# Designing a minibinder against MSS4

The target is the guanine nucleotide exchange factor MSS4.

Target sequence: MEPAEQPSELVSAEGRNRKAVLCQRCGSRVLQPGTALFSRRQLFLPSMRKKPALSDGSNPDGDLLQEHWLVEDMFIFENVGFTKDVGNIKFLVCADCEIGPIGWHCLDDKNSFYVALERVSHE

Starting binder: QQVFFSSDFDEAEARRFERRMEEALAKAARYMSEEDAERFRYLARNIYSPEEAEMFLRFLEKVESGIPEKRLRSKLRMFEEFILNR

The predicted pose of the binder on its target:
Amino acid sequence: MEPAEQPSELVSAEGRNRKAVLCQRCGSRVLQPGTALFSRRQLFLPSMRKKPALSDGSNPDGDLLQEHWLVEDMFIFENVGFTKDVGNIKFLVCADCEIGPIGWHCLDDKNSFYVALERVSHE
Amino acid sequence: QQVFFSSDFDEAEARRFERRMEEALAKAARYMSEEDAERFRYLARNIYSPEEAEMFLRFLEKVESGIPEKRLRSKLRMFEEFILNR
């Protein structure tokens, strides 16, 4: 028996975020309730830090994360920042305090932005 | 007007998008400060794909439809970082 099904408290019957999505550090609002879709997809995100310089090492530490809020239009975000391109990827950061990465975007898939559930707060 | 984009467009497609962007920008400029209009003009010169051009056009339509100035500035900053921070 798995101990907890965190996504059921966070994910509506329609697969959307029940709660607002916020920066864990400063509380800046990233997404309003109901604006994103829950997506299970394995994505690598480098370890969280302020003002990440994601091209400064050949082998950065990070996590393979499985659960994301999928946002289908950049302009749905309330506040989010983007890193420089790392190959065909941009990582997402908090627009206000610049901590991240909190998310992931492939430049070849312009309408798909992923925010990792583990890297944000929900209220 | 001069073609603004390069890499992911063919010439006919680029000219079509350039005309649409020029028209959309001229319309949207009536709803923003000259400073913001200049920021949008600069962004247009840095768009490299049809998908980015469509994002730009959709954003200009939101301006024309009455987006509040504070939210405009927030969305503009986000889009600038997406397009310019390569």

All structures here were modeled, and every effect on binding is a prediction drawn from them.

## Around the target's Phe75 and Phe82

The first candidate changed binder glutamate 52 to asparagine, phenylalanine 59 to glutamine and lysine 75 to valine. Predicted binding was much weaker. Asn52 lost the salt bridge to target Lys110. Gln59 and Val75 still touched target Phe75, but valine could not make lysine's hydrogen bonds to the target backbone at Phe75 and Phe77. Binder Arg71 took these over, giving up its salt bridge to target Glu78.

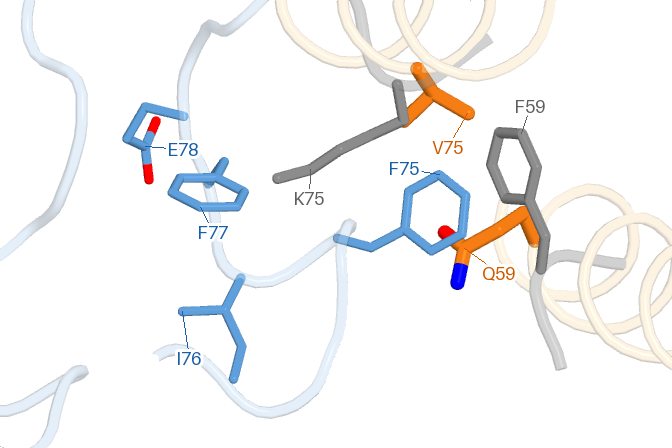
Lysine 75 to valine and phenylalanine 59 to glutamine near target Phe75 and Phe77, with old side chains gray, new ones orange and target residues blue. Dashes in these pictures mark polar contacts in a single prediction; the text goes by what most predictions agree on, which may be fewer bonds.

Mutating serine 74 to threonine, glutamate 81 to leucine and arginine 86 to tyrosine had a strongly negative predicted effect. Thr74 touched target Asn79 but lost serine's hydrogen bonds to it and to the Glu78 backbone. Leu81 left the target strand at Gly81 and Phe82, where glutamate had bonded to the backbone, and Tyr86 only grazed target Lys84. Lost hydrogen bonding was a plausible cause, though no single mutation could be blamed.

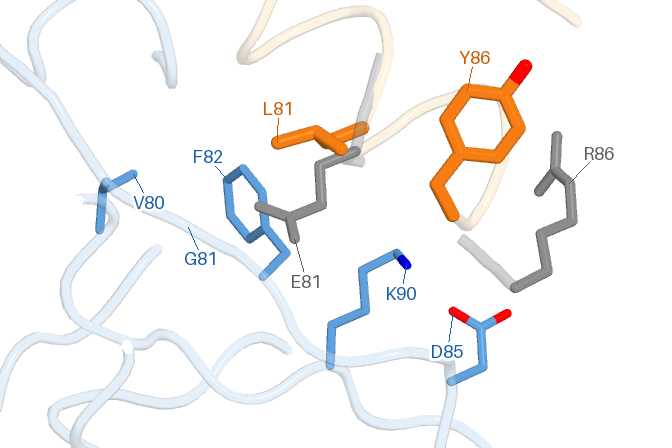
Glutamate 81 to leucine and arginine 86 to tyrosine, with target Gly81, Phe82 and Asp85.

With phenylalanine 59 to leucine alone, predicted binding was essentially unchanged. Leucine lay against target Phe75 as the ring had, suggesting that this contact did not need an aromatic side chain. The starting design remained the best design so far.

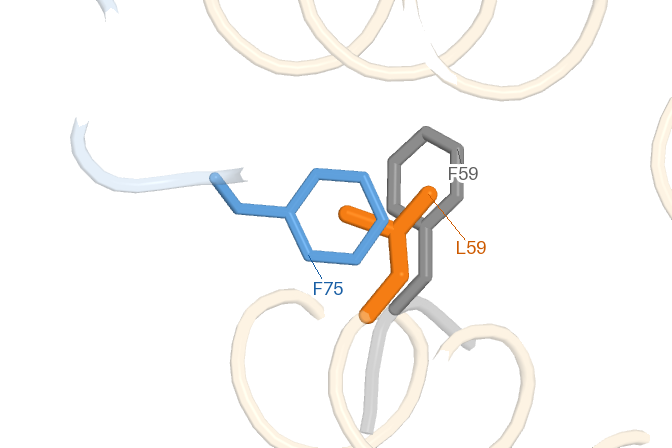
Phenylalanine 59 to leucine beside target Phe75.

The candidate carrying arginine 58 to histidine was predicted to bind better. Arginine had only brushed target Asn111, whereas histidine hydrogen-bonded to target Asp73 and rested against both it and Phe75. A compact ring with polar nitrogens probably suited this spot, where an acid adjoins an aromatic residue. This became the best design so far, and His58 was carried forward.

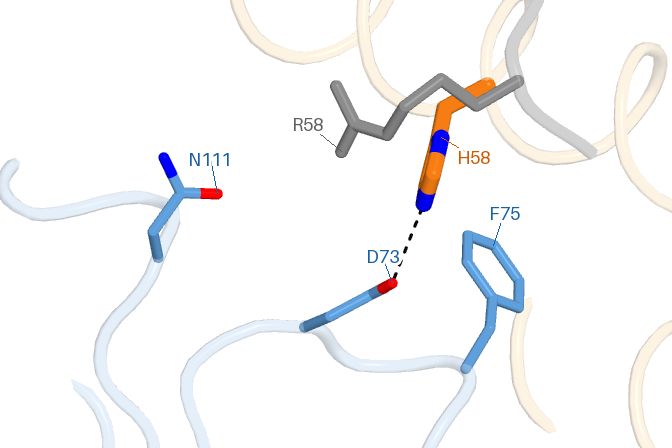
Arginine 58 to histidine, with target Asp73, Phe75 and Asn111.

## The hydrophobic patch and its rim

Serine 74 to glutamine, methionine 78 to tryptophan and phenylalanine 79 to tryptophan together scored far below the best design so far. The binder could not be placed reliably, so its new contacts were unknown. Its Met78 had nestled among target Met74, Phe75, Phe77, Val80 and Phe82, with binder Phe79 also covering Met74 and Phe75. Two tryptophans may have been too bulky there.

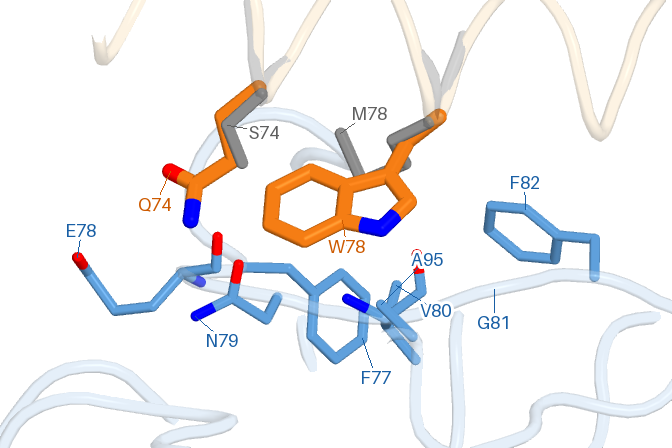
Methionine 78 to tryptophan and serine 74 to glutamine, laid onto the earlier design's pose near target Phe77, Asn79 and Val80.

Predicted binding was greatly reduced by lysine 62 to phenylalanine, methionine 78 to valine and asparagine 85 to tyrosine. Again no dependable complex emerged. The mutations removed Lys62's salt bridge to target Asp73, shortened the side chain in the hydrophobic patch, and replaced the amide that had bonded to the backbone of target Phe82. Any of these could have contributed.

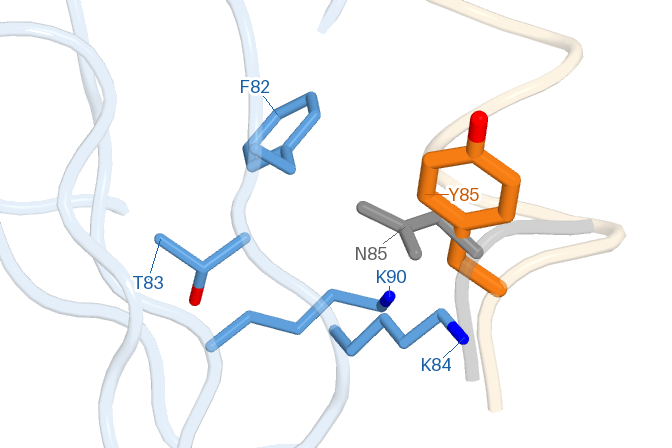
Asparagine 85 to tyrosine, with target Phe82, Lys84 and Lys90.

A candidate combining glutamate 51 to glutamine, histidine 58 to valine and arginine 86 to aspartate was predicted to bind far worse. Gln51 stayed against target Lys110, but Val58 lost histidine's contacts with target Asp73 and Phe75. Asp86 kept a backbone hydrogen bond to target Asp85 while bringing a like charge close to it, which probably added repulsion.

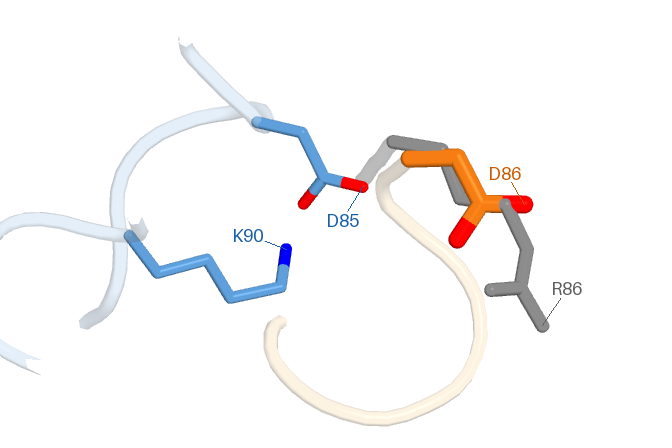
Arginine 86 to aspartate near target Asp85 and Lys90.

On its own, methionine 78 to valine made predicted binding much weaker. Valine touched target Met74, Asn79 and Val80 but no longer reached the rings of Phe75, Phe77 or Phe82. Binder Phe79 also lost target Phe75, and Lys62 lost its salt bridge. Valine was probably too small to fill the patch and hold its neighbors in place.

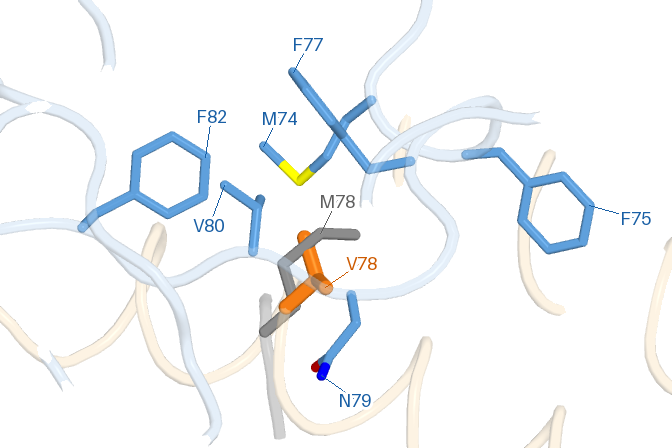
Methionine 78 to valine among target Met74, Phe75, Phe77, Val80 and Phe82.

## The charged edges at Lys110 and Glu78

The predicted effect of glutamate 51 to aspartate, arginine 71 to threonine and arginine 77 to methionine was negative. Asp51 remained against target Lys110. Thr71, short and neutral, lost the salt bridge to target Glu78, and Met77 gave up a faint contact with target Ala95. Binder Ser74 also lost its hydrogen bond to target Asn79.

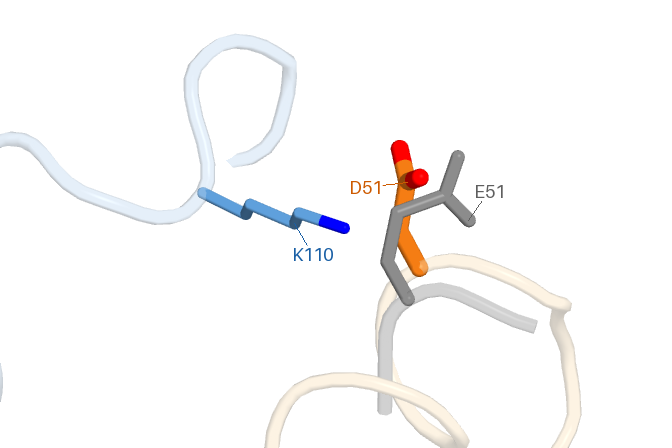
Glutamate 51 to aspartate beside target Lys110.

Glutamate 51 to aspartate, this time with phenylalanine 59 to tyrosine and arginine 71 to lysine, also scored below the best design so far. Asp51 gained a salt bridge to target Lys110 and Tyr59 kept the contact with target Phe75, but Lys71 scarcely reached target Glu78. Arginine's reach may have mattered as well as its charge, although both candidates that replaced it also carried Asp51.

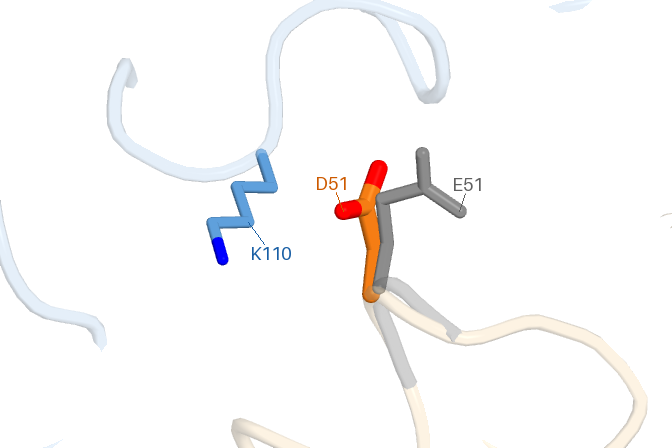
Glutamate 51 to aspartate, shown with target Lys110.

## The target face from Met74 to Phe113

Predicted binding fell sharply with lysine 75 to valine, methionine 78 to phenylalanine and asparagine 85 to tryptophan. Phe78 reached target Phe113 but lost Phe75 and Phe77. Val75 again lacked lysine's backbone hydrogen bonds, and Trp85 lost the bond to the backbone of target Phe82. Binder His58 and Phe79 both came away from target Phe75, suggesting that this side of the interface had loosened.

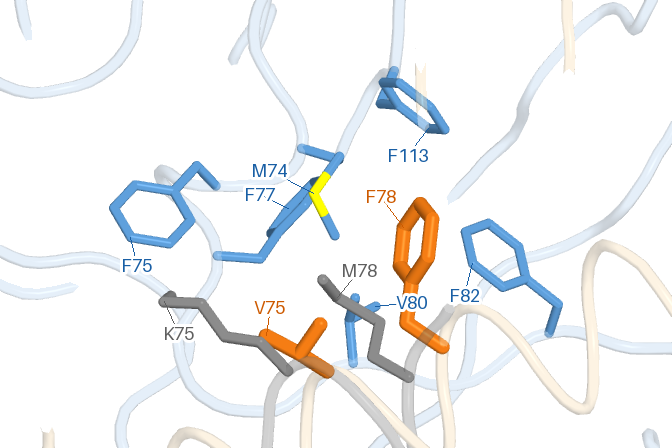
Methionine 78 to phenylalanine and lysine 75 to valine near target Met74, Phe75, Phe77 and Phe113.

The single mutation phenylalanine 82 to glutamate had a large negative predicted effect. The binder's ring had sat among target Met74, Phe82, Lys90, His105, Leu107 and Phe113, and without it no reliable binding position was found. It was probably an anchor, in a largely nonpolar pocket where a carboxylate would be costly to bury.

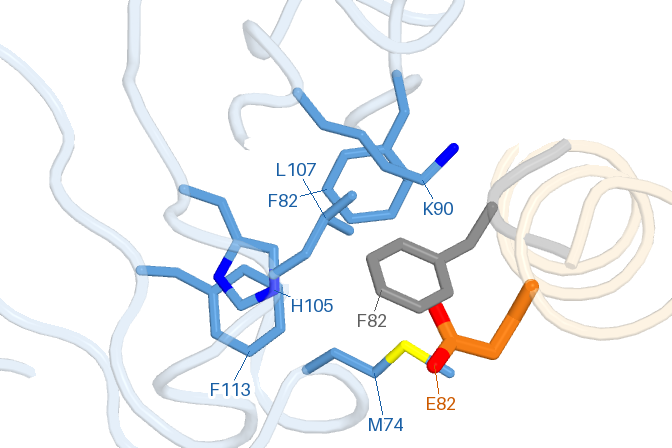
Phenylalanine 82 to glutamate among target Met74, Phe82, Lys90, His105, Leu107 and Phe113.

## The binder's N-terminus and the pocket by His105

Changing glutamine 2 to asparagine left predicted binding about the same. Neither residue made a lasting contact with the target from this loop, and the mutation was not kept.

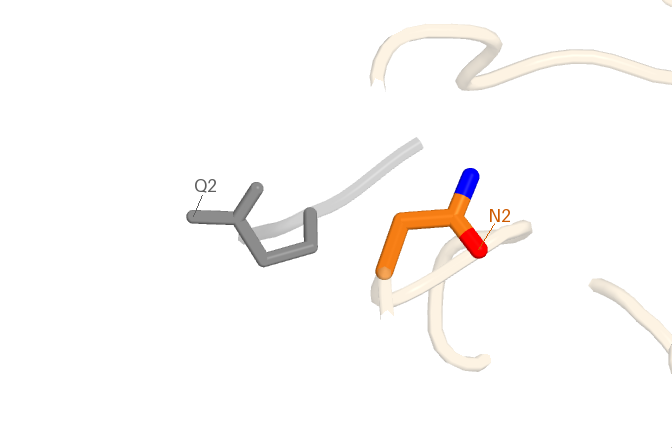
Glutamine 2 to asparagine, with the old binder laid onto the new pose and no target residue close enough to draw.

With glutamate 51 to proline, lysine 62 to arginine and phenylalanine 82 to arginine, the binder was predicted to bind much worse. Its placement was uncertain. Arg82 would have put a positive charge in the pocket beside target Lys90, and proline could have disturbed the binder's third helix, but their effects could not be separated.

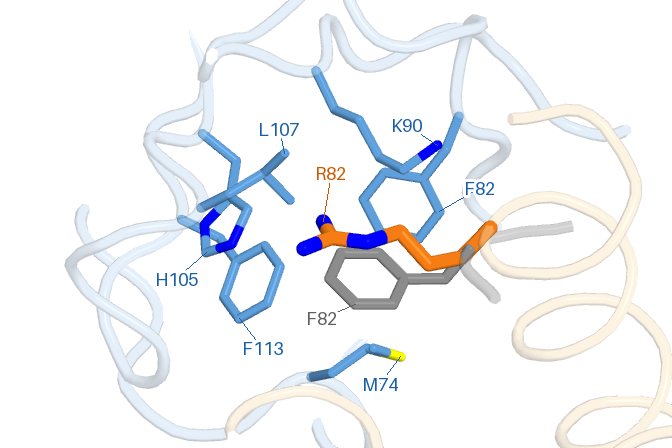
Phenylalanine 82 to arginine, laid onto the earlier design's pose near target Phe82, Lys90 and His105.

## Along the target from Phe75 to Phe82

Serine 74 to glutamine alone scored level with the best design so far and was not retained. Glutamine only skimmed target Glu78 and Asn79, where serine had made hydrogen bonds. Those bonds therefore seemed dispensable, which pointed to the tryptophans as the likelier problem in the earlier candidate containing Gln74.

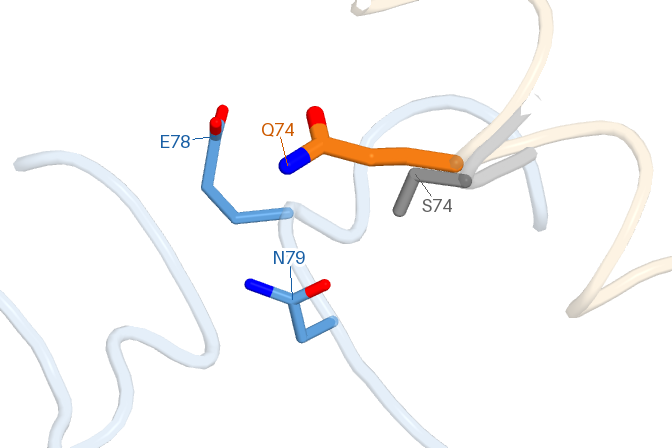
Serine 74 to glutamine beside target Glu78 and Asn79.

Phenylalanine 59 to leucine, methionine 78 to isoleucine and glutamate 81 to threonine together improved predicted binding. Leu59 stayed against target Phe75, and Ile78 touched Phe77 and Val80, a narrower footprint than methionine's. Thr81 preserved the contact with target Gly81 and the hydrogen bond to the backbone of target Phe82, while binder Arg77 settled against target Ala95. These contacts did not clearly explain the gain, and no one mutation could be credited. All three were carried forward in the new best design so far.

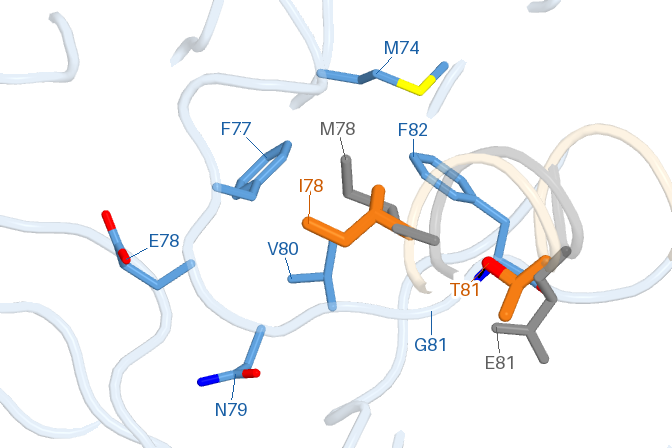
Methionine 78 to isoleucine and glutamate 81 to threonine, with target Phe77, Val80, Gly81 and Phe82.

## The binder's N-terminal loop and fourth helix

Phenylalanine 5 to tryptophan made no appreciable difference to predicted binding. Neither ring engaged the target steadily, so the extra bulk had no evident partner, and Phe5 stayed.

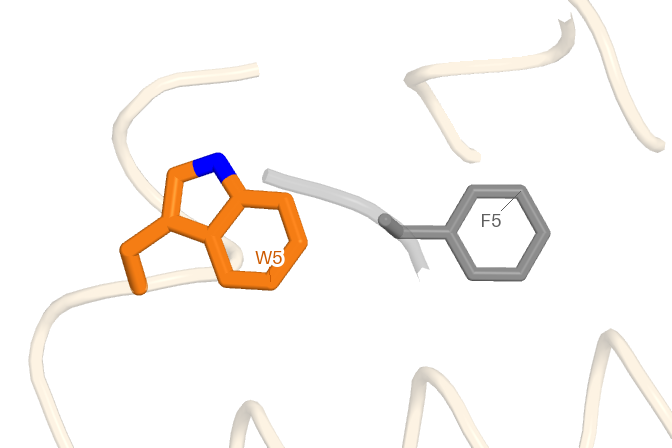
Phenylalanine 5 to tryptophan, with the old binder laid onto the new pose and no target residue within drawing range.

A candidate with threonine 81 to alanine, phenylalanine 82 to glutamine and asparagine 85 to histidine scored far below the best design so far. It gave no trustworthy complex. The mutations replaced both side chains that had bonded to the backbone of target Phe82 and put a polar amide in the hydrophobic pocket. Even an uncharged residue may have been a poor substitute for the ring, though that was not tested alone.

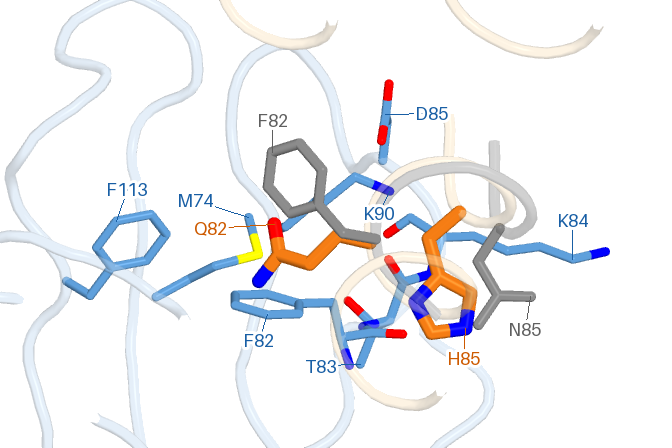
Phenylalanine 82 to glutamine and asparagine 85 to histidine, laid onto the earlier design's pose near target Phe82, Lys84 and Lys90.

Predicted binding was far weaker after mutating leucine 59 to isoleucine, lysine 75 to proline and phenylalanine 82 to aspartate. The model could not settle on a position for the binder. Proline removed lysine's hydrogen-bonding side chain and may have kinked the fourth helix, while aspartate offered the pocket a short, charged group in place of a ring.

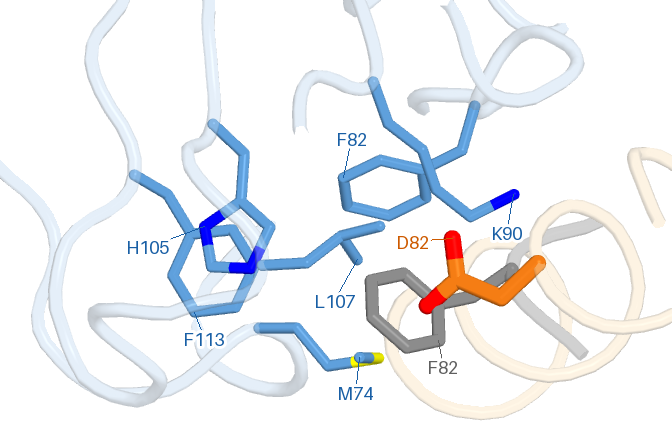
Phenylalanine 82 to aspartate, laid onto the earlier design's pose among target Met74, Phe82, His105 and Leu107.

## The resulting design and what MSS4 favors

The best design overall carried arginine 58 to histidine, phenylalanine 59 to leucine, methionine 78 to isoleucine and glutamate 81 to threonine. It was predicted to bind better than the starting design, with a confidently modeled interface.

Final binder: QQVFFSSDFDEAEARRFERRMEEALAKAARYMSEEDAERFRYLARNIYSPEEAEMFLHLLEKVESGIPEKRLRSKLRIFETFILNR

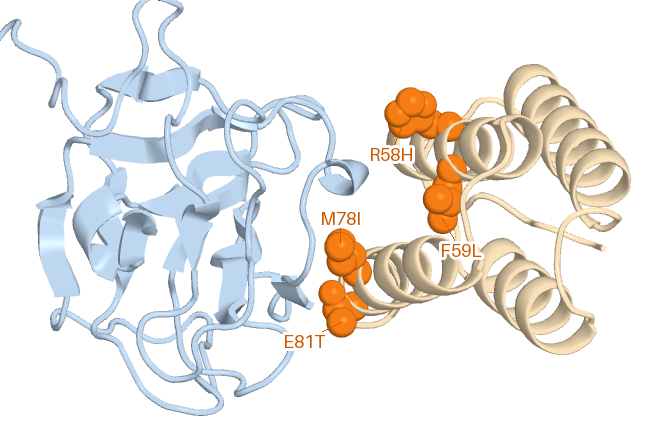
The whole final complex, with the target pale blue, the binder pale orange and side chains that differ from the start as orange spheres.

The predictions favored a hydrophobic center on the binder's fourth helix. Binder Phe82 filled the pocket lined by target Met74, Phe82, His105 and Leu107, and every candidate with a charged or polar replacement fared much worse. Position 78 favored a medium-sized nonpolar chain, either methionine or, with Leu59 and Thr81, isoleucine. Valine there was sharply unfavorable, and aromatic rings appeared only in poorly scoring combinations. Binder Phe79 and either leucine or phenylalanine at 59 covered target Phe75.

Around that center, the predictions favored polar side chains with specific partners. Histidine at 58, facing target Asp73 and Phe75, was the one gain traced to a single mutation. Combined mutations gave less direct support for keeping Lys75 against the target backbone at Phe75 and Phe77, Arg71 opposite target Glu78, and hydrogen-bonding residues such as Thr81 and Asn85 along the backbone of target Phe82. Binder positions 2, 5 and 74 each tolerated a substitution without benefit.

The predictions argued most clearly against putting charge in the pocket around binder Phe82 or shrinking position 78 to valine. More tentatively, they disfavored tryptophans at 78 and 79, prolines in the interface helices, and an acidic residue next to target Asp85.